Nanobody design against a dirigent protein from Eleusine coracana subsp. coracana

Target sequence: MAYYAIAPLLCMLVQRELYMHLYMHQIVTEPNLNQGGVVGPPNPNGFGSTFVTNWLLANGPDPNATLIGRAEGILMKTSQANLDHWYSSMNFVFKDTRFSGSTLKVMGSVPQNGEMSIIGGTGQFVMAQGVVEHTIFNQDGHSRIYELNVHAFYTPMASSMVSDLLYT

Starting nanobody (VHH): DVQLVESGGGVVQPGGSLRLSCVASGYYVSQSSSGWYRQAPGKEREKVAHISIFGNTDYADSAKGRFTISRDESKNTVYLQMNSLRPEDTAAYYCRAINMFTSKTYWGQGTLVTVSS

The site spanned target strands carrying V39, F51 and W86, a loop from G40 to G46, and a turn around D140 and G141. At the start, the binder's CDR1 lay along the loop, CDR2 reached F51 and the turn, and CDR3 covered G37, V39, G40 and F51. Residues are numbered sequentially along each chain, with no antibody scheme, and every swap was in the binder. All structures and binding outcomes here were computed, and none was measured.

Trial 1. I53T/N56L was predicted to bind worse than the starting design. Binder I53 had rested against target F51, while binder N56 had hydrogen-bonded to target R144 and the D140 backbone. Threonine offers less nonpolar surface and leucine's side chain cannot hydrogen-bond, so either could have hurt. The variant had no reliable pose to inspect.

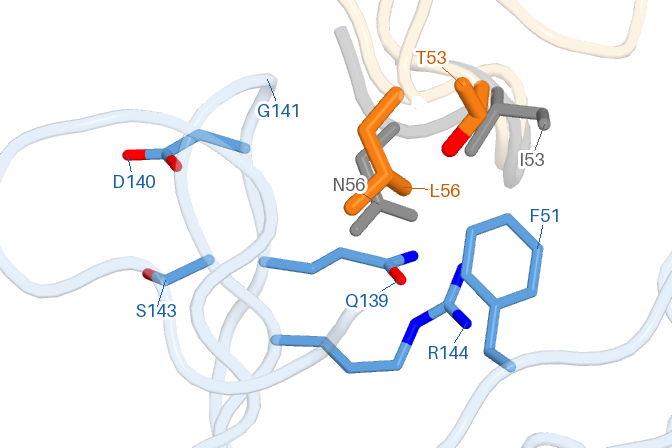
I53T/N56L near target F51, D140 and R144, with old side chains gray, new ones orange and target residues blue. Each close-up shows one of several predicted models, with close polar atoms joined by dashes; the description keeps to bonds found in a majority of the models.

Trial 2. With S52A, the modelled interface deteriorated sharply, and the binder could not be placed with confidence. S52 had only grazed target V28 and G141, which hardly explained so large a loss. Its hydroxyl may have helped shape CDR2.

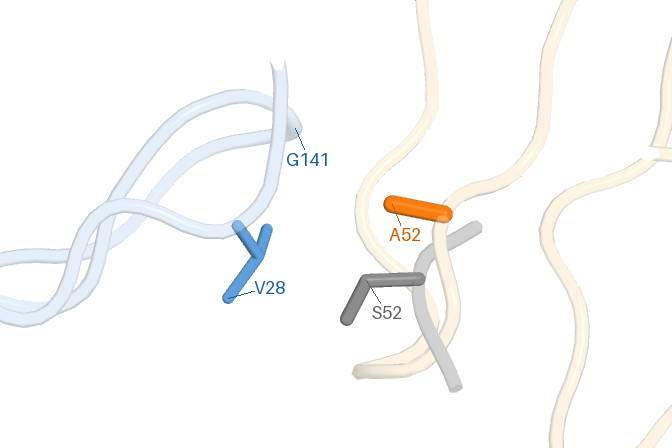
S52A near target V28 and G141.

Trial 3. S103R was computed to be favorable, and the variant became the current lead. Neither serine nor arginine at this CDR3 position made a lasting contact with the target, so the contacts left the gain unexplained.

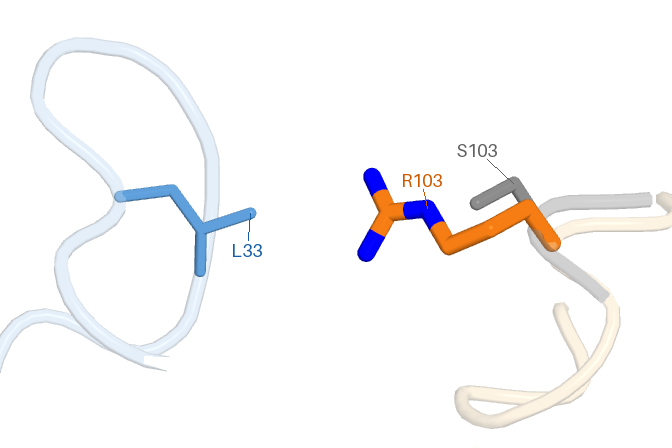
S103R near target L33.

Trial 4. M100L was predicted to bind much worse than the current lead. Methionine had packed against target F51, whereas leucine scarcely reached it, perhaps because it is shorter and branched. CDR2 gained hydrogen bonds to target D140, S143 and R144 but lost the one from binder D58 to the G141 backbone. The swap was dropped.

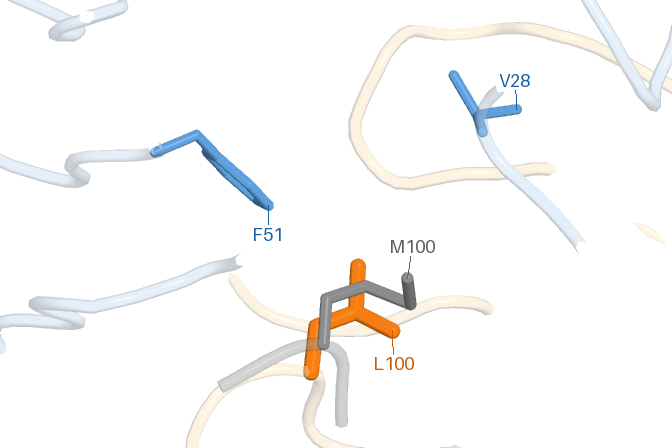
M100L beside target V28 and F51.

Trial 5. The modelled interface deteriorated with Y28F/D58H, and neither swap was kept. Binder F28 lay against target P42, N43 and P44 just as tyrosine had. Binder D58, despite sitting near the like-charged target D140, had packed against D140 and G141 and hydrogen-bonded to the G141 backbone; histidine only brushed G141. That made D58H the likelier cause, though it was not tested alone.

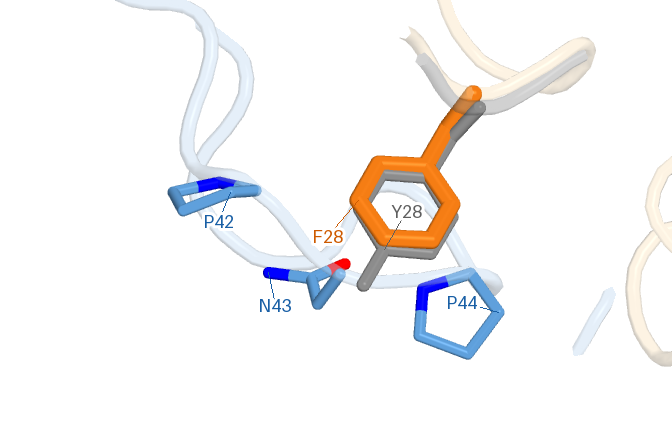
Y28F beside target P42, N43 and P44.

Trial 6. F101L was computed to be strongly unfavorable and gave no dependable pose. The phenylalanine had covered target G37, V39, G40 and F51. Glycines leave the backbone exposed, and a flat ring probably fitted that surface better than a smaller, branched side chain.

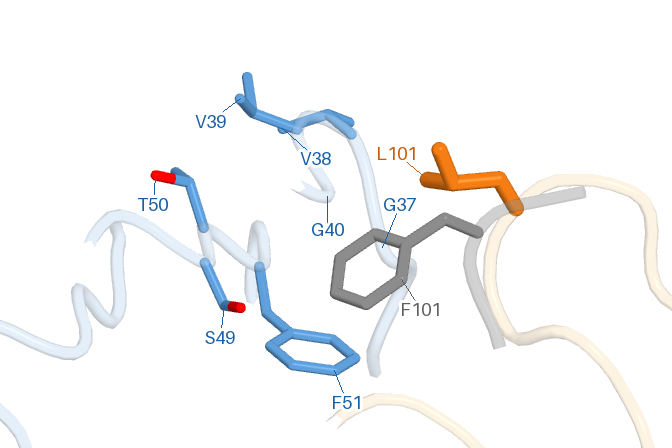
F101L, with the variant laid onto the earlier design's pose, near target G37, V39, G40 and F51.

Trial 7. The T57I variant was predicted to bind worse and was set aside. Position 57 kept its backbone hydrogen bond to target G141, but its neighbors changed partners. Binder D58 lost its bond to G141, N56 replaced F54 against target V28, and new bonds formed to target D140 and R144. The larger, nonpolar side chain may have disturbed how CDR2 sat.

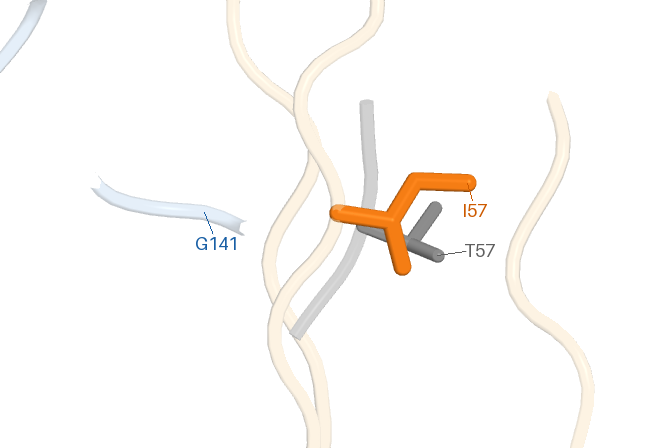
T57I beside target G141.

Trial 8. S30T improved the modelled interface and joined S103R in the current lead. Threonine retained serine's hydrogen bonds to the backbone of target N43 and P44, and also packed against P44 and N45. Its extra methyl group plausibly filled space along the loop while the hydroxyl kept its role.

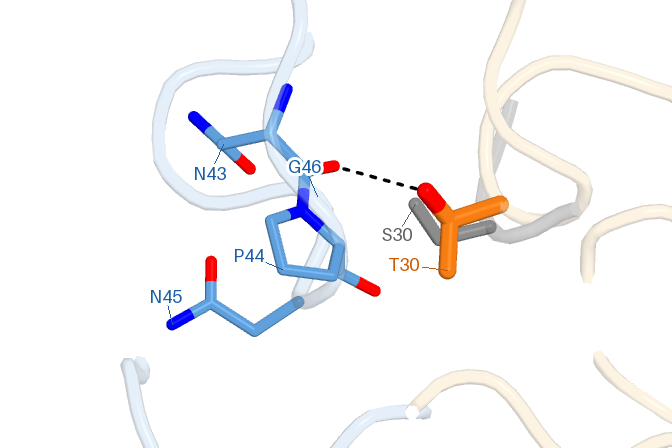
S30T beside target N43, P44 and N45.

Trial 9. S52A, now made in the lead carrying T30, was computed to be unfavorable and was discarded. Serine had by then settled against target G141, while alanine only skimmed G141 and V28. Binder D58 lost its packing on target D140 and a hydrogen bond to the H142 backbone, although binder N56 gained one to the D140 backbone. This again suggested that serine helped position CDR2.

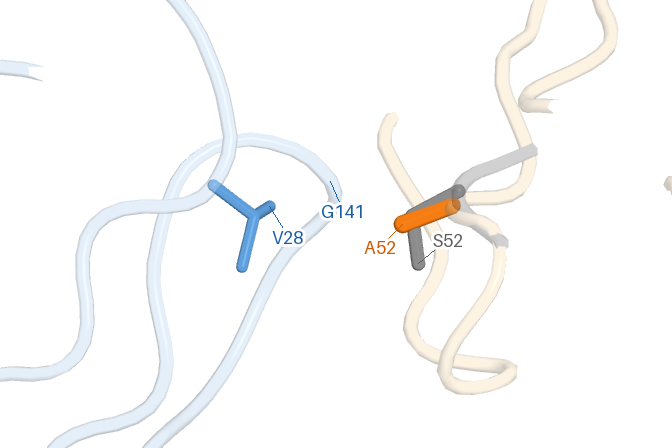
S52A near target V28 and G141.

Trial 10. S33N/N56G was predicted to bind better, and both swaps entered the current lead. Binder S33 had made no persistent target contact, but asparagine reached the backbone of target V28 with a hydrogen bond. Glycine gave up most of N56's packing against target Q139 and D140, and the backbone of binder F54 bonded to target R144. The longer polar side chain, a more flexible CDR2 turn, or both could have helped; their effects were not separated.

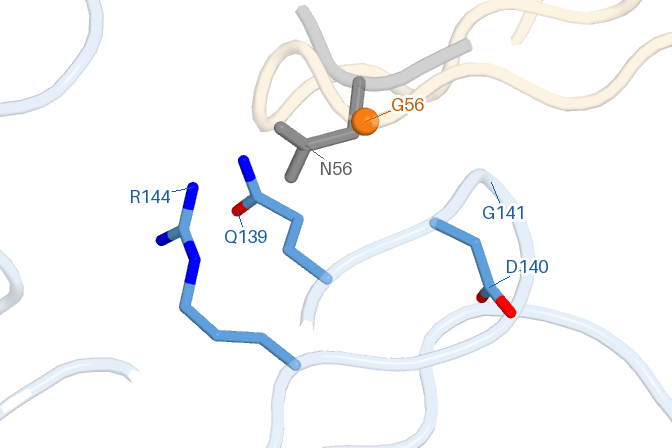
N56G near target Q139, D140, G141 and R144.

Trial 11. Despite a larger side chain, F101W was predicted to bind worse. Tryptophan kept phenylalanine's contacts with target G37, V39, G40, S49 and F51, added V38, and hydrogen-bonded to the backbone of V39 and T50. These contacts did not account for the loss, though the bigger ring may have fitted with some strain. F101 stayed.

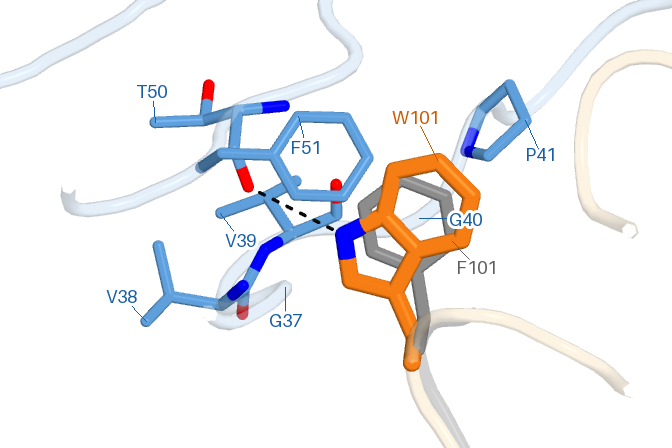
F101W beside target G37 to G40, T50 and F51.

Trial 12. S52F made the modelled interface deteriorate markedly and was rejected. Where serine had touched only target G141, the ring also pressed on Q139 and D140. New contacts appeared elsewhere, including binder R103 against target L33, but the hydrogen bonds from binder N33 to target V28 and binder H50 to target G141 disappeared, as did binder F54's packing on V28. The bulk seemed to have pushed the binder out of register.

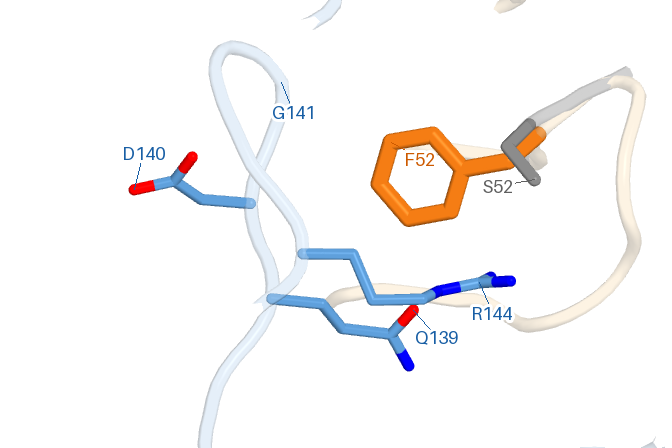
S52F, with the old binder laid onto the new pose, near target Q139, D140, G141 and R144.

Trial 13. I53K was computed to be highly unfavorable, with no trustworthy pose. Isoleucine had packed against target F51, and lysine presumably brought a charge into a nonpolar patch where it would be costly to bury. The lead kept I53.

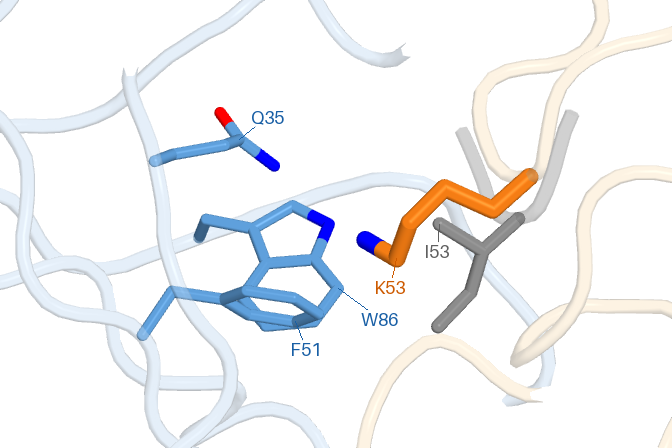
I53K near target Q35, F51 and W86.

Trial 14. Predicted binding was far worse with Q31D, which was not retained. Glutamine had hydrogen-bonded to the backbone of target G40 and P41. Aspartate, shorter and unable to donate a side-chain hydrogen bond, instead touched P41 and bonded to target S49. Binder T30 lost its bond to target P44 and its packing on P44 and N45. New packing by binder Y28, I53 and F54 apparently did not make up for this.

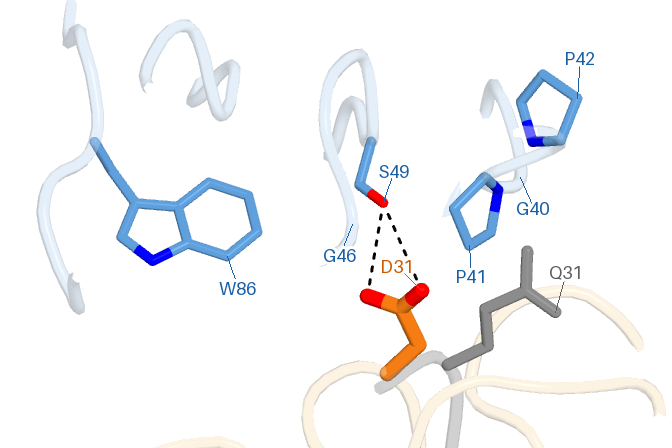
Q31D beside target G40, P41 and S49.

Trial 15. The modelled interface deteriorated greatly with G56R, so glycine stayed. It had made only glancing contact with the target turn, whereas arginine packed against target Q139 and R144, bringing positive charges together. Binder F54 lost its backbone bond to R144, binder Q31 its bond to target P41, and binder S52 its packing on target G141. Repulsion and crowding were both plausible causes.

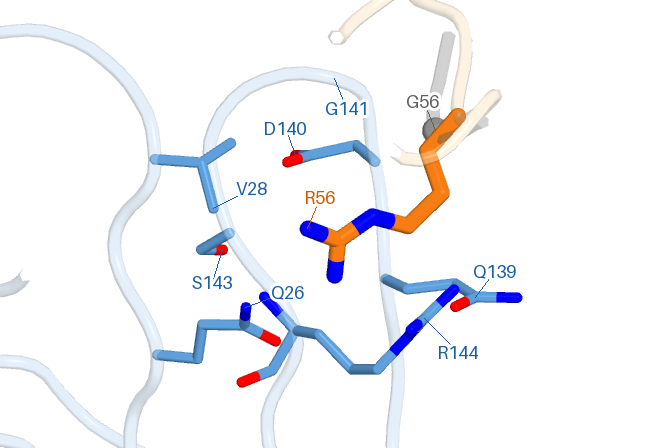
G56R beside target Q139, D140 and R144.

Trial 16. F101D was predicted to bind much worse, and its pose was too uncertain to read. It replaced the ring covering target G37, V39, G40, S49 and F51 with a small charged group, probably ill suited to that mostly nonpolar surface. The current lead was unchanged.

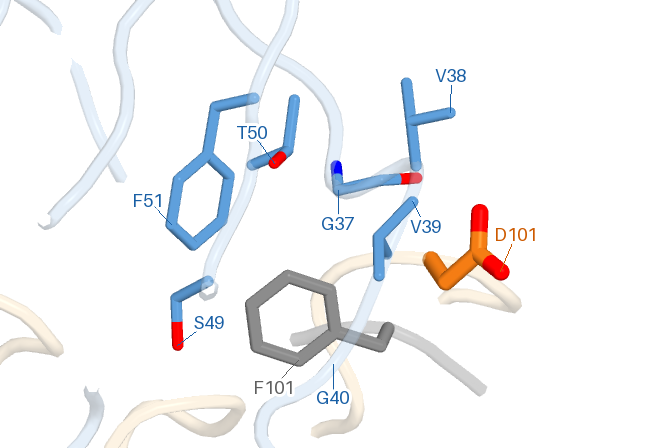
F101D near target G37, V39, G40, S49 and F51.

The best design was the one from trial 10, carrying S30T/S33N/N56G/S103R. It had a confidently modelled interface and was predicted to bind far better than the start.

Final nanobody: DVQLVESGGGVVQPGGSLRLSCVASGYYVTQSNSGWYRQAPGKEREKVAHISIFGGTDYADSAKGRFTISRDESKNTVYLQMNSLRPEDTAAYYCRAINMFTRKTYWGQGTLVTVSS

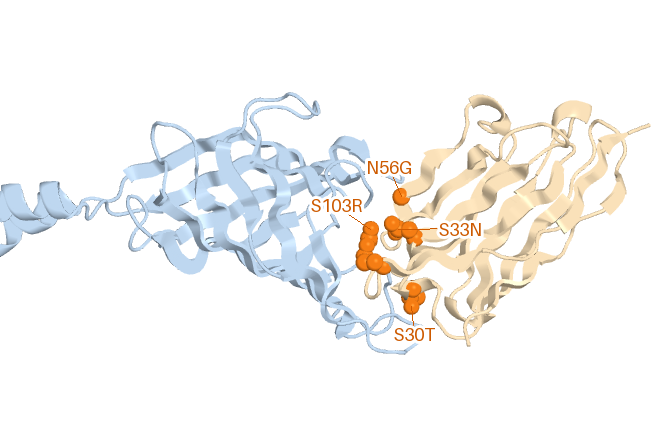
The whole final complex, with the target pale blue, the binder pale orange and side chains that differ from the start as orange spheres.

The predictions favored a nonpolar core around target F51, made by binder I53, F54, M100 and F101. Phenylalanine at 101 outdid smaller, larger and charged replacements. F54 was never varied, but also covered target V28, Q35, L75 and W86. Around this core, the models favored polar side chains that bonded to target backbone: binder T30 and Q31 along the G40 to P44 loop, and H50 and D58 at G141. At the target turn they preferred serine at binder position 52 and threonine at 57. Binder N33 and G56 were favored as a pair, and R103 for no evident reason. The changes to avoid, by these predictions, were bulk or loss of the hydroxyl at 52, lysine at 53, leucine at 100, aspartate at 31 and arginine facing target R144. Added contacts alone did not ensure better predicted binding.